Scientist: The target is an HPr-rel-A system PqqD family peptide chaperone from Sedimenticola.

Target sequence: MNLNGASLKVSHSAWSLATSGEYHWAQWNDSDEIVLYFTGSGDTFLISYFGYLLLDALKGSPKTAEDLDKLLSASDSIPHDLLPIPKEMIDSHLFHFQKLGLIEL

Starting nanobody, numbered sequentially: QVQLVESGGGLVQAGGSLRLSCAASGSTISLADMGWYRQAPGKQRELVAAIYAPDITSYADSVKGRFTLSRDNAKNTVYLQMNSLKPEDTAVYYCNVFGRRNYWGQGTQVTVSS

Co-folded model of the target and the binder:
Amino acid sequence: MNLNGASLKVSHSAWSLATSGEYHWAQWNDSDEIVLYFTGSGDTFLISYFGYLLLDALKGSPKTAEDLDKLLSASDSIPHDLLPIPKEMIDSHLFHFQKLGLIEL
Amino acid sequence: QVQLVESGGGLVQAGGSLRLSCAASGSTISLADMGWYRQAPGKQRELVAAIYAPDITSYADSVKGRFTLSRDNAKNTVYLQMNSLKPEDTAVYYCNVFGRRNYWGQGTQVTVSS
């Protein structure tokens, strides 16, 4: 476990988008920041582009951190000069999203 | 849209310290996924330190306890404090921001002499 505390299970469990609400996305101009309104909590979030790629990849089916790494690594969304995706890049975002209530086991 | 300028490199004796800066313009980096990479001659580029949203830092094993990454949102700048420098830390250090485009700075040379 590379992250401390109870949230360090992120990399070993299959994650799903939270079912308590819907995801409404907005981007402005060429900003790399993405605004998410989640109806389940009524909260608005400002998230990174990589965070968006992770949440987008969770549409359709539950995925582990390893599944997400494989999926994103095979996509055109991650430049080759950043491969392999740093393990903690994925784990950190999943941990954060769990704390925000945007993803669940 | 993001432009990155690294600074703070130079020549230092082993055991010394340097502070690298990466100043960003064109977008706010307070929620950006950022990393410091380094590349020594004849070696592959390696991730040294990263800060991921919202403020989770990560370090390569070779620099843990010696390097500290921090973010100054008011200046739209990240810093890499490098202490207890070793000759093997000699490299060009690059700042990276990952967004819809992948942004790299021009690099700053760090040379650690014995």

All structures and binding effects here are computed estimates that no experiment has tested.

What does P54F+Y103L do to the starting design?

Colleague: Predicted affinity falls. In CDR2, F54 rests against target H96 as proline did, while CDR3's L103 gives up a faint touch on target D32. Neither adds a partner, and binder Y52 and F98 both lose some packing.

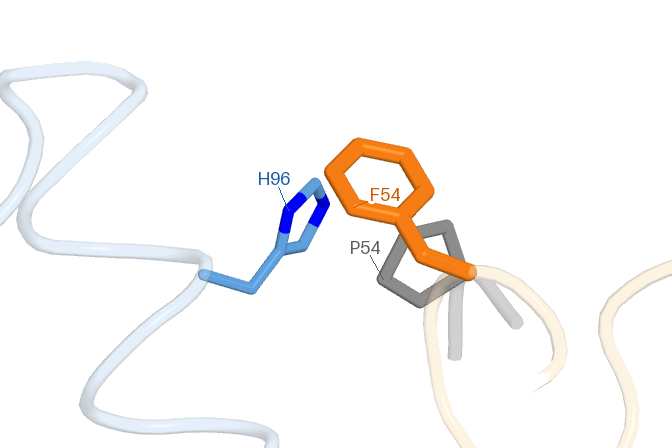
P54F beside target H96, with the old side chain gray, the new one orange and target residues blue. These views use one predicted model apiece and draw its polar contacts as dashes; the discussion ignores those that don't recur across predictions.

Scientist: What about T28N+D33N+F98Y?

Colleague: Predicted binding is much weaker. CDR1's D33 hydrogen-bonds to target S48 and H93, and the neutral asparagine keeps neither bond. CDR3's F98 lies in a hydrophobic patch formed by target Y49, F50, L53, I78, P79, L82 and M89. Tyrosine loses Y49 and L53, perhaps because its hydroxyl is awkward to bury. Position 28 stays marginal.

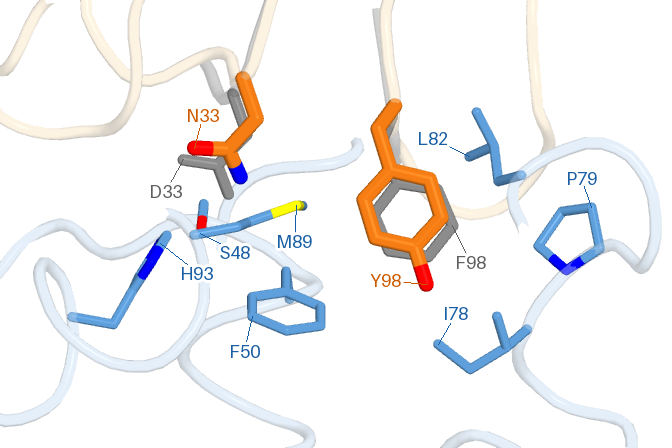
F98Y and D33N with target S48, F50, L82, M89 and H93.

Scientist: And S27T+I56L+G99S?

Colleague: Predicted affinity is essentially unchanged, so the start remains the running best. CDR2's L56 reaches target H96 as well as S92, and CDR3's S99 hydrogen-bonds to target D32, which CDR1's T27 no longer brushes. Extra contacts need not bring a net gain.

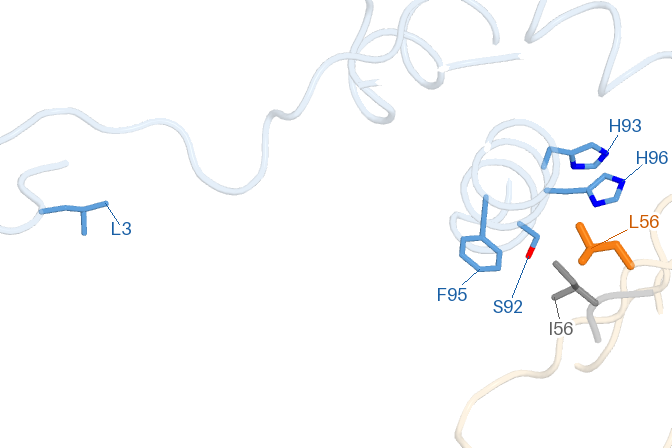
I56L near target S92 and H96.

Scientist: How does D33E+Y52E+F98M fare?

Colleague: Predicted affinity falls sharply, and the binder shifts its pose. Binder E33 keeps the charge but loses the hydrogen bonds, suggesting that length matters too. CDR2's Y52 lay against target E88, M89 and S92, whereas glutamate bonds to H93 instead. Flexible M98 retains only F50 and L82 of the hydrophobic patch.

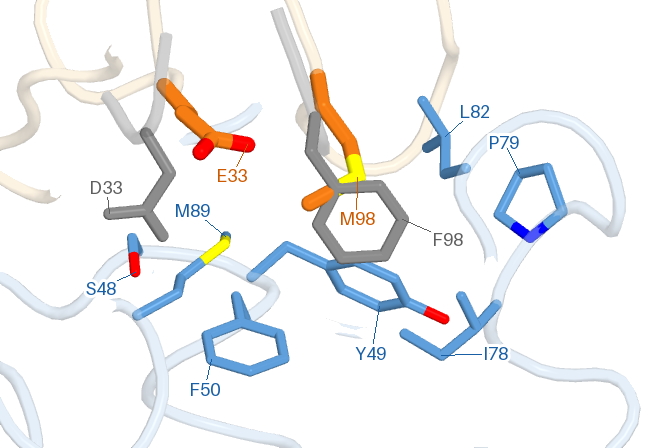
F98M and D33E with target S48, F50, L82 and M89.

Scientist: Next is D33T+S58G.

Colleague: That mutant has weaker predicted binding. Threonine only grazes target S48, without aspartate's hydrogen bonds, and glycine in CDR2 removes the hydroxyl that bonded to target E88. Either loss could be responsible.

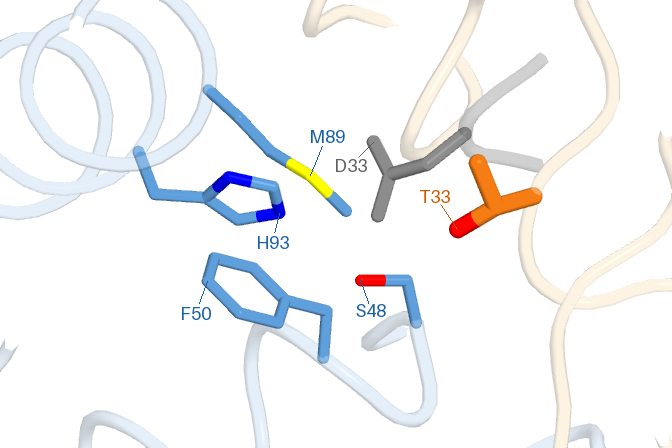
D33T with target S48, M89 and H93.

Scientist: What happens with D33R+A53V+S58T?

Colleague: Predicted affinity decreases. Binder R33 finds a salt bridge with target E33 but abandons the bonds to S48 and H93. In CDR2, V53 sits more closely against target S92, H93 and H96, while T58 touches E88 without bonding to it. The new contacts apparently don't cover the losses.

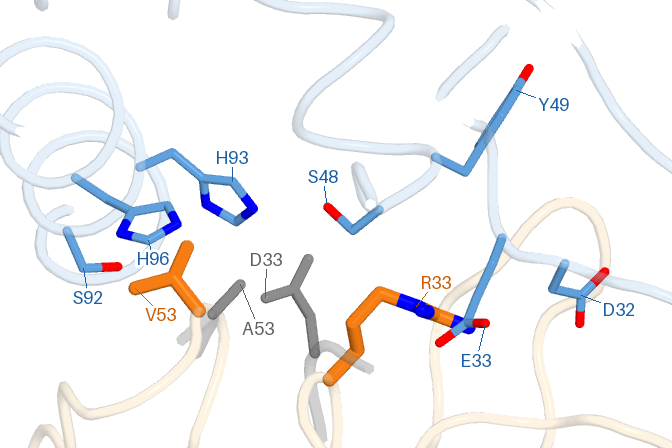
D33R and A53V with target E33, S48, S92, H93 and H96.

Scientist: And P54E+F98L+N102D?

Colleague: Predicted binding is about the same. E54 adds a hydrogen bond to target H96 and a salt bridge to K99. Meanwhile, L98 holds only L82 and M89 of the patch, and CDR3's D102 loses asparagine's contacts with target P79, D81 and L82. Gains at 54 may offset those losses, but the mutations aren't separated.

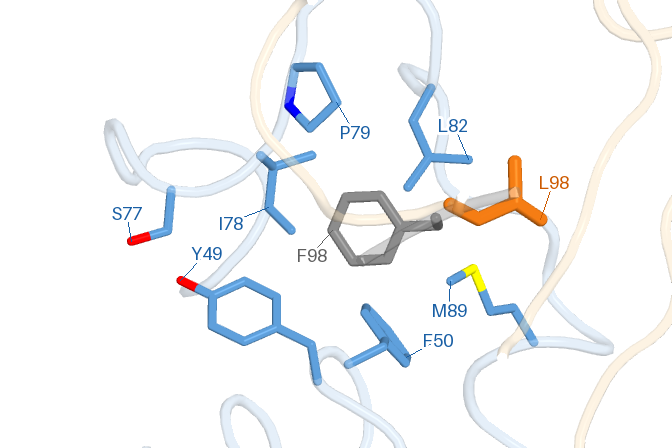
F98L among target Y49, F50, L82 and M89.

Scientist: What does Y52M+I56S give?

Colleague: A fall in predicted affinity. M52 keeps target M89 and picks up H93, but leaves E88 and S92. Binder S56 trades packing against S92 for a hydrogen bond. This helical face may prefer the broader cover of a ring and a nonpolar neighbor.

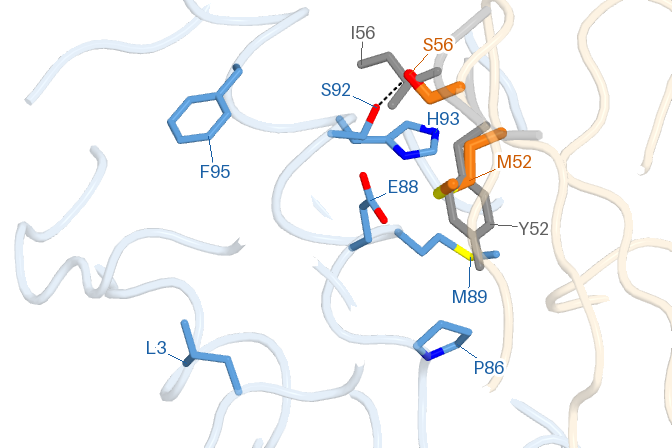
Y52M and I56S with target E88, M89, S92 and H93.

Scientist: How about L31I+Y52I+F98V?

Colleague: Predicted binding is weaker. CDR1's I31 keeps target L46 and adds E33, while I52 exchanges E88 for H93. V98 reaches just L82 and M89, so a small branched side chain probably leaves the patch underfilled.

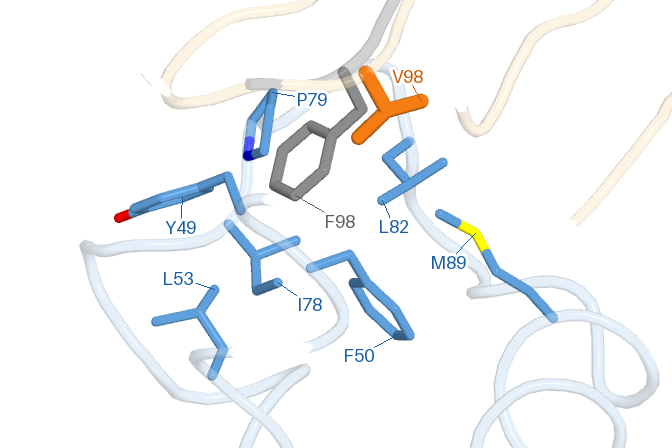
V98, from the F98V mutation, with target F50, L53, L82 and M89.

Scientist: What about I56V+G99L+R101N?

Colleague: Predicted affinity rises, making this the running best. V56 still meets target S92. L99 lies against target D32, which glycine hardly reached, and CDR3's N101 drops arginine's faint contact there. Binder S27 also gains a hydrogen bond to D32. A closer fit around that loop may help, though no single mutation can be credited.

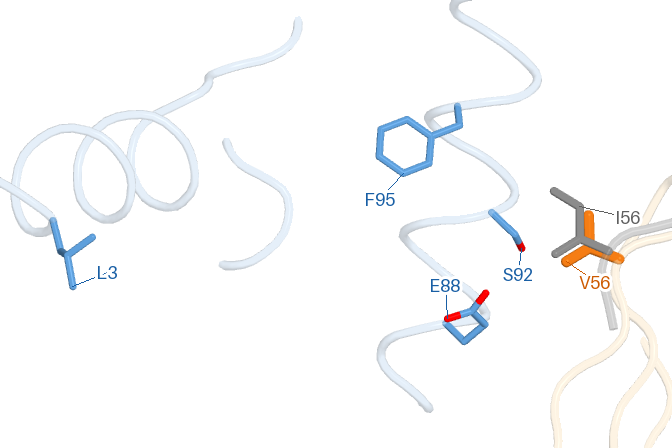
I56V near target E88 and S92.

Scientist: From that design, what does V56E+F98A do?

Colleague: Predicted affinity decreases. E56 still touches target S92, but alanine at 98 nearly vacates the hydrophobic patch, and binder D33 loses its bond to target S48. The missing ring seems the likelier cause.

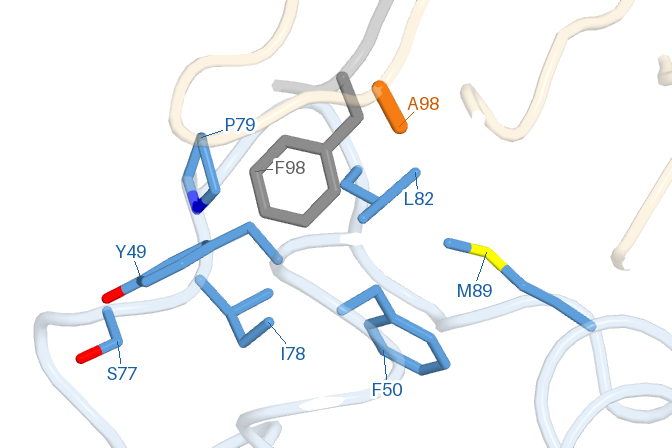
F98A with target Y49, F50, L82 and M89.

Scientist: And L31F+A32R, both in CDR1?

Colleague: Predicted binding is stronger, and this becomes the running best. F31 sets a larger, flat surface against L46 on a target strand. Binder A32 had no lasting contact, whereas arginine reaches the backbone of target D32 and hydrogen-bonds to it. Either or both could contribute.

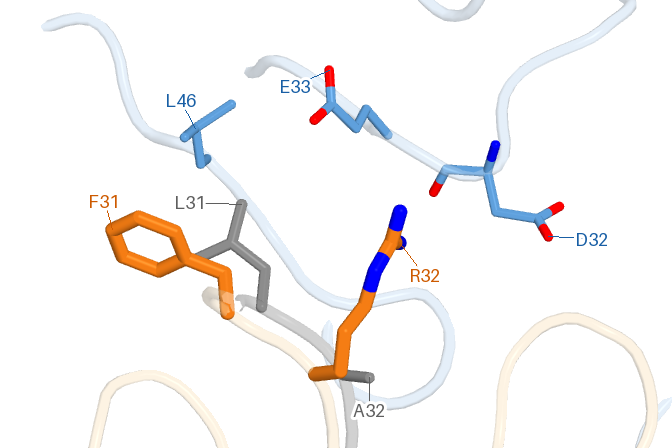
L31F and A32R with target D32, E33 and L46.

Scientist: How does F31Q+R100L+N102Y compare?

Colleague: Predicted affinity falls steeply. Polar Q31 nearly lets go of target L46. CDR3's R100 had a hydrogen bond to target Q27 and a salt bridge to D32, which leucine cannot make. Y102 keeps target P79 but loses D81 and L82. Several parts of the interface are disturbed together.

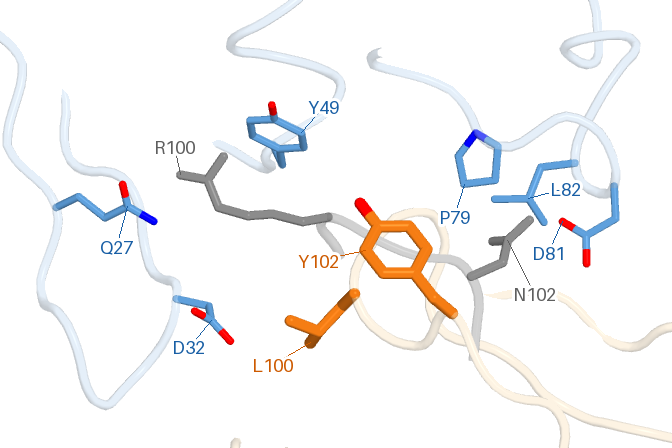
N102Y and R100L with target Q27, D32, P79 and D81.

Scientist: Next is F31Y+D33H+Y52E.

Colleague: Predicted binding is far weaker, with a shifted pose. Y31 loses target L46, binder H33 touches S48 without the former hydrogen bonds, and E52 leaves E88 and M89. Both mutants containing Y52E shift, possibly because a carboxylate is unwelcome near target E88, but both also replace binder D33.

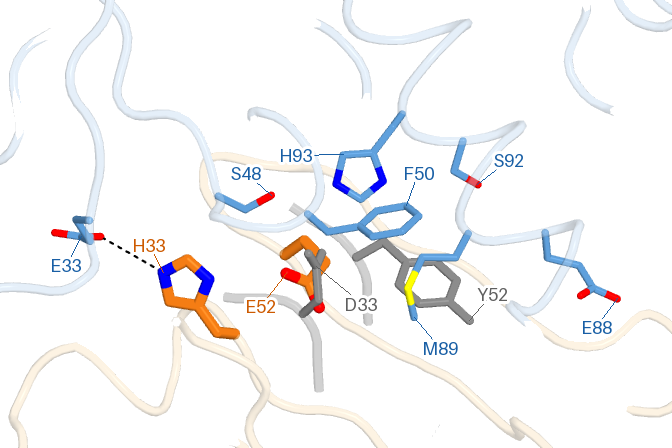
Y52E and D33H with target S48, E88, M89 and H93.

Scientist: What about A53P+T57A+R100L?

Colleague: Predicted affinity holds about level, so the running best stays. P53 only skims the target, and CDR2's position 57 has no stable contact either way. L100 again loses the Q27 bond and D32 salt bridge, while binder S27, F31 and Y37 gain contacts that may compensate. R100 is therefore replaceable in at least this setting.

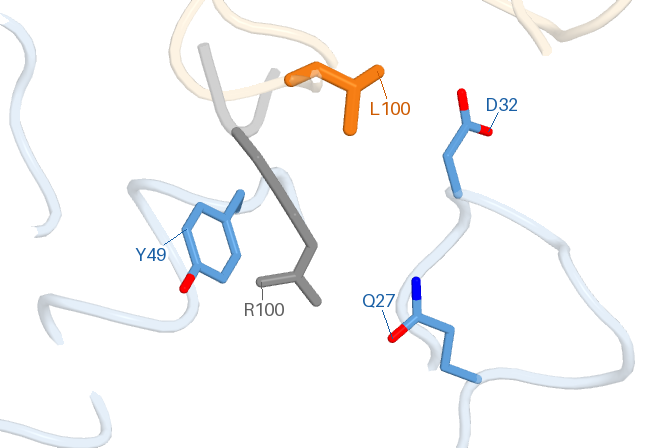
R100L with target Q27, D32 and Y49.

Scientist: And T28N+R32Y+R100L?

Colleague: Here predicted affinity decreases greatly. N28 remains peripheral. Y32 leans on target E33 but loses the backbone bond to D32, and L100 keeps only Y49. Since R100L was tolerated with binder R32 present, removing both arginines from this acidic loop may be the problem, though the other differences prevent certainty.

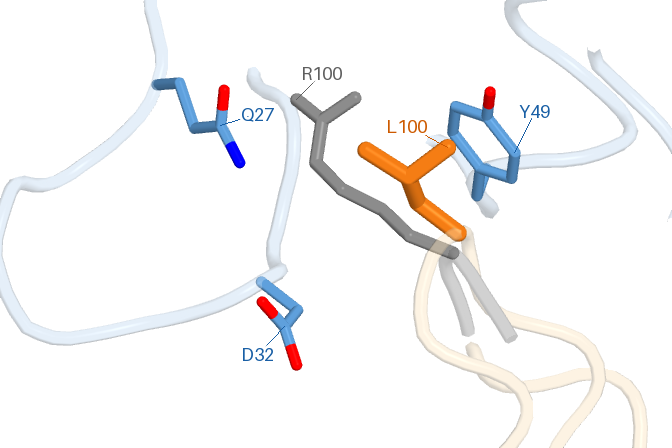
R100L beside target Y49, with Q27 and D32 also drawn.

Scientist: What does P54D+L99G+N102D do?

Colleague: Predicted affinity increases, giving a new running best. Where proline simply touched target H96, D54 adds a hydrogen bond and a salt bridge to K99. Position 99 returns to glycine and eases off target D32, while D102 loses D81 and L82, perhaps repelled by D81. The acid at 54 is the likeliest benefit, since glutamate made the same bonds, although both came with N102D.

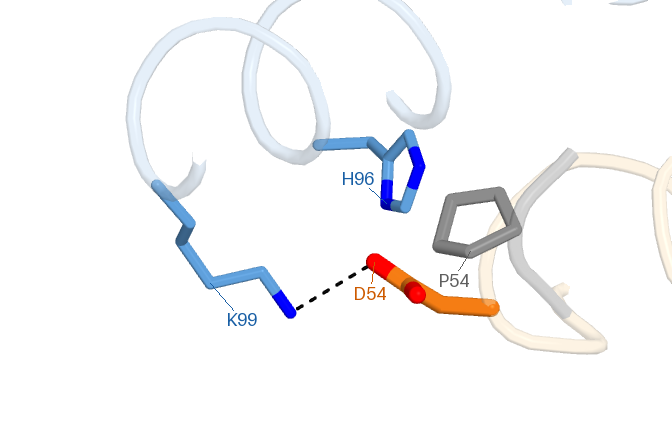
P54D with target H96 and K99, the old binder laid onto the new pose.

Scientist: On that background, how does R32K+F98Y+N101W fare?

Colleague: Predicted binding is much weaker. K32 gains a salt bridge to target D32 but loses a bond to the S31 backbone. Y98 retains only F50 and M89, while W101 gives up a backbone bond to D32 and takes over Y49, I78, P79 and L82. The two rings may be competing for one patch.

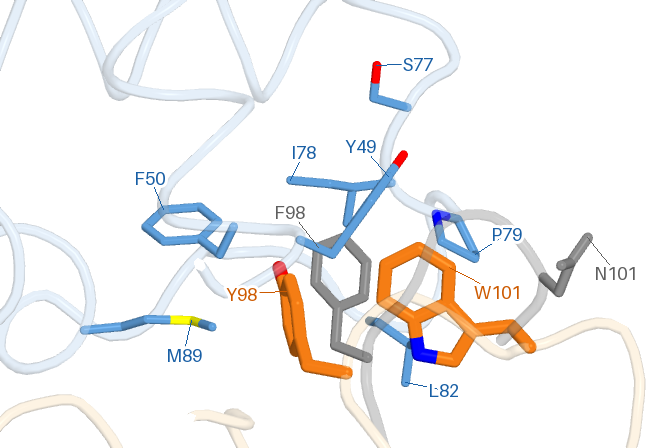
F98Y and N101W with target Y49, F50, I78, P79, L82 and M89.

Scientist: And S27T+Y52H+R100F?

Colleague: There is a large fall in predicted affinity. T27 loses serine's hydrogen bond to target E33. H52 keeps tyrosine's partners, so contacts reveal little there. F100 touches target D32 and Y49 but loses the Q27 bond and the salt bridge, and binder R32 swaps its backbone bonds for a salt bridge to D32. Disruption around that loop is a plausible cause.

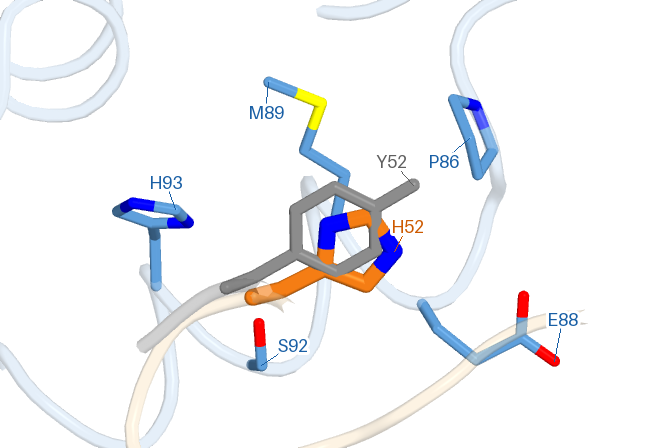
Y52H with target P86, E88 and M89.

Scientist: Which design is best overall?

Colleague: The one carrying L31F+A32R+P54D+I56V+R101N+N102D, with position 99 back at glycine. Its predicted binding is much stronger than the start's, and its interface is modeled with confidence.

Final sequence: QVQLVESGGGLVQAGGSLRLSCAASGSTISFRDMGWYRQAPGKQRELVAAIYADDVTSYADSVKGRFTLSRDNAKNTVYLQMNSLKPEDTAVYYCNVFGRNDYWGQGTQVTVSS

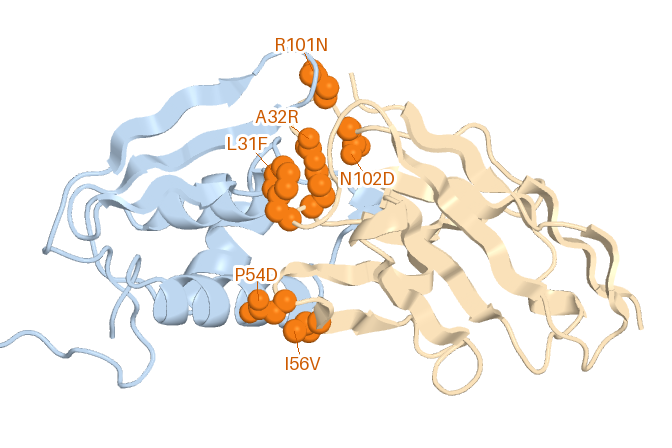
The whole final complex, with the target pale blue, the binder pale orange and side chains that differ from the start as orange spheres.

Scientist: What does this target want from a binder?

Colleague: The predictions favor a hydrophobic center with polar anchors around it. Binder F98 covers the patch around target F50, L82 and M89 more fully than any replacement tried. Binder D33 supplies a short carboxylate for target S48 and H93, and Y52 lays a ring across E88 and M89. Every mutant replacing D33 or Y52 has weaker predicted binding, though always with other mutations present.

Around these, the predictions favor phenylalanine at 31 against target L46, an acid at 54 facing H96 and K99, and a small nonpolar residue at 56 beside S92. The target's acidic loop around D32 suits arginines at binder 32 and 100, with binder S27 bonding to nearby E33.

They argue against shrinking F98 or adding a hydroxyl to it, putting a competing ring at 101, placing an acid at 52, or removing both arginines together. Because the mutations come in groups, these preferences remain inferences.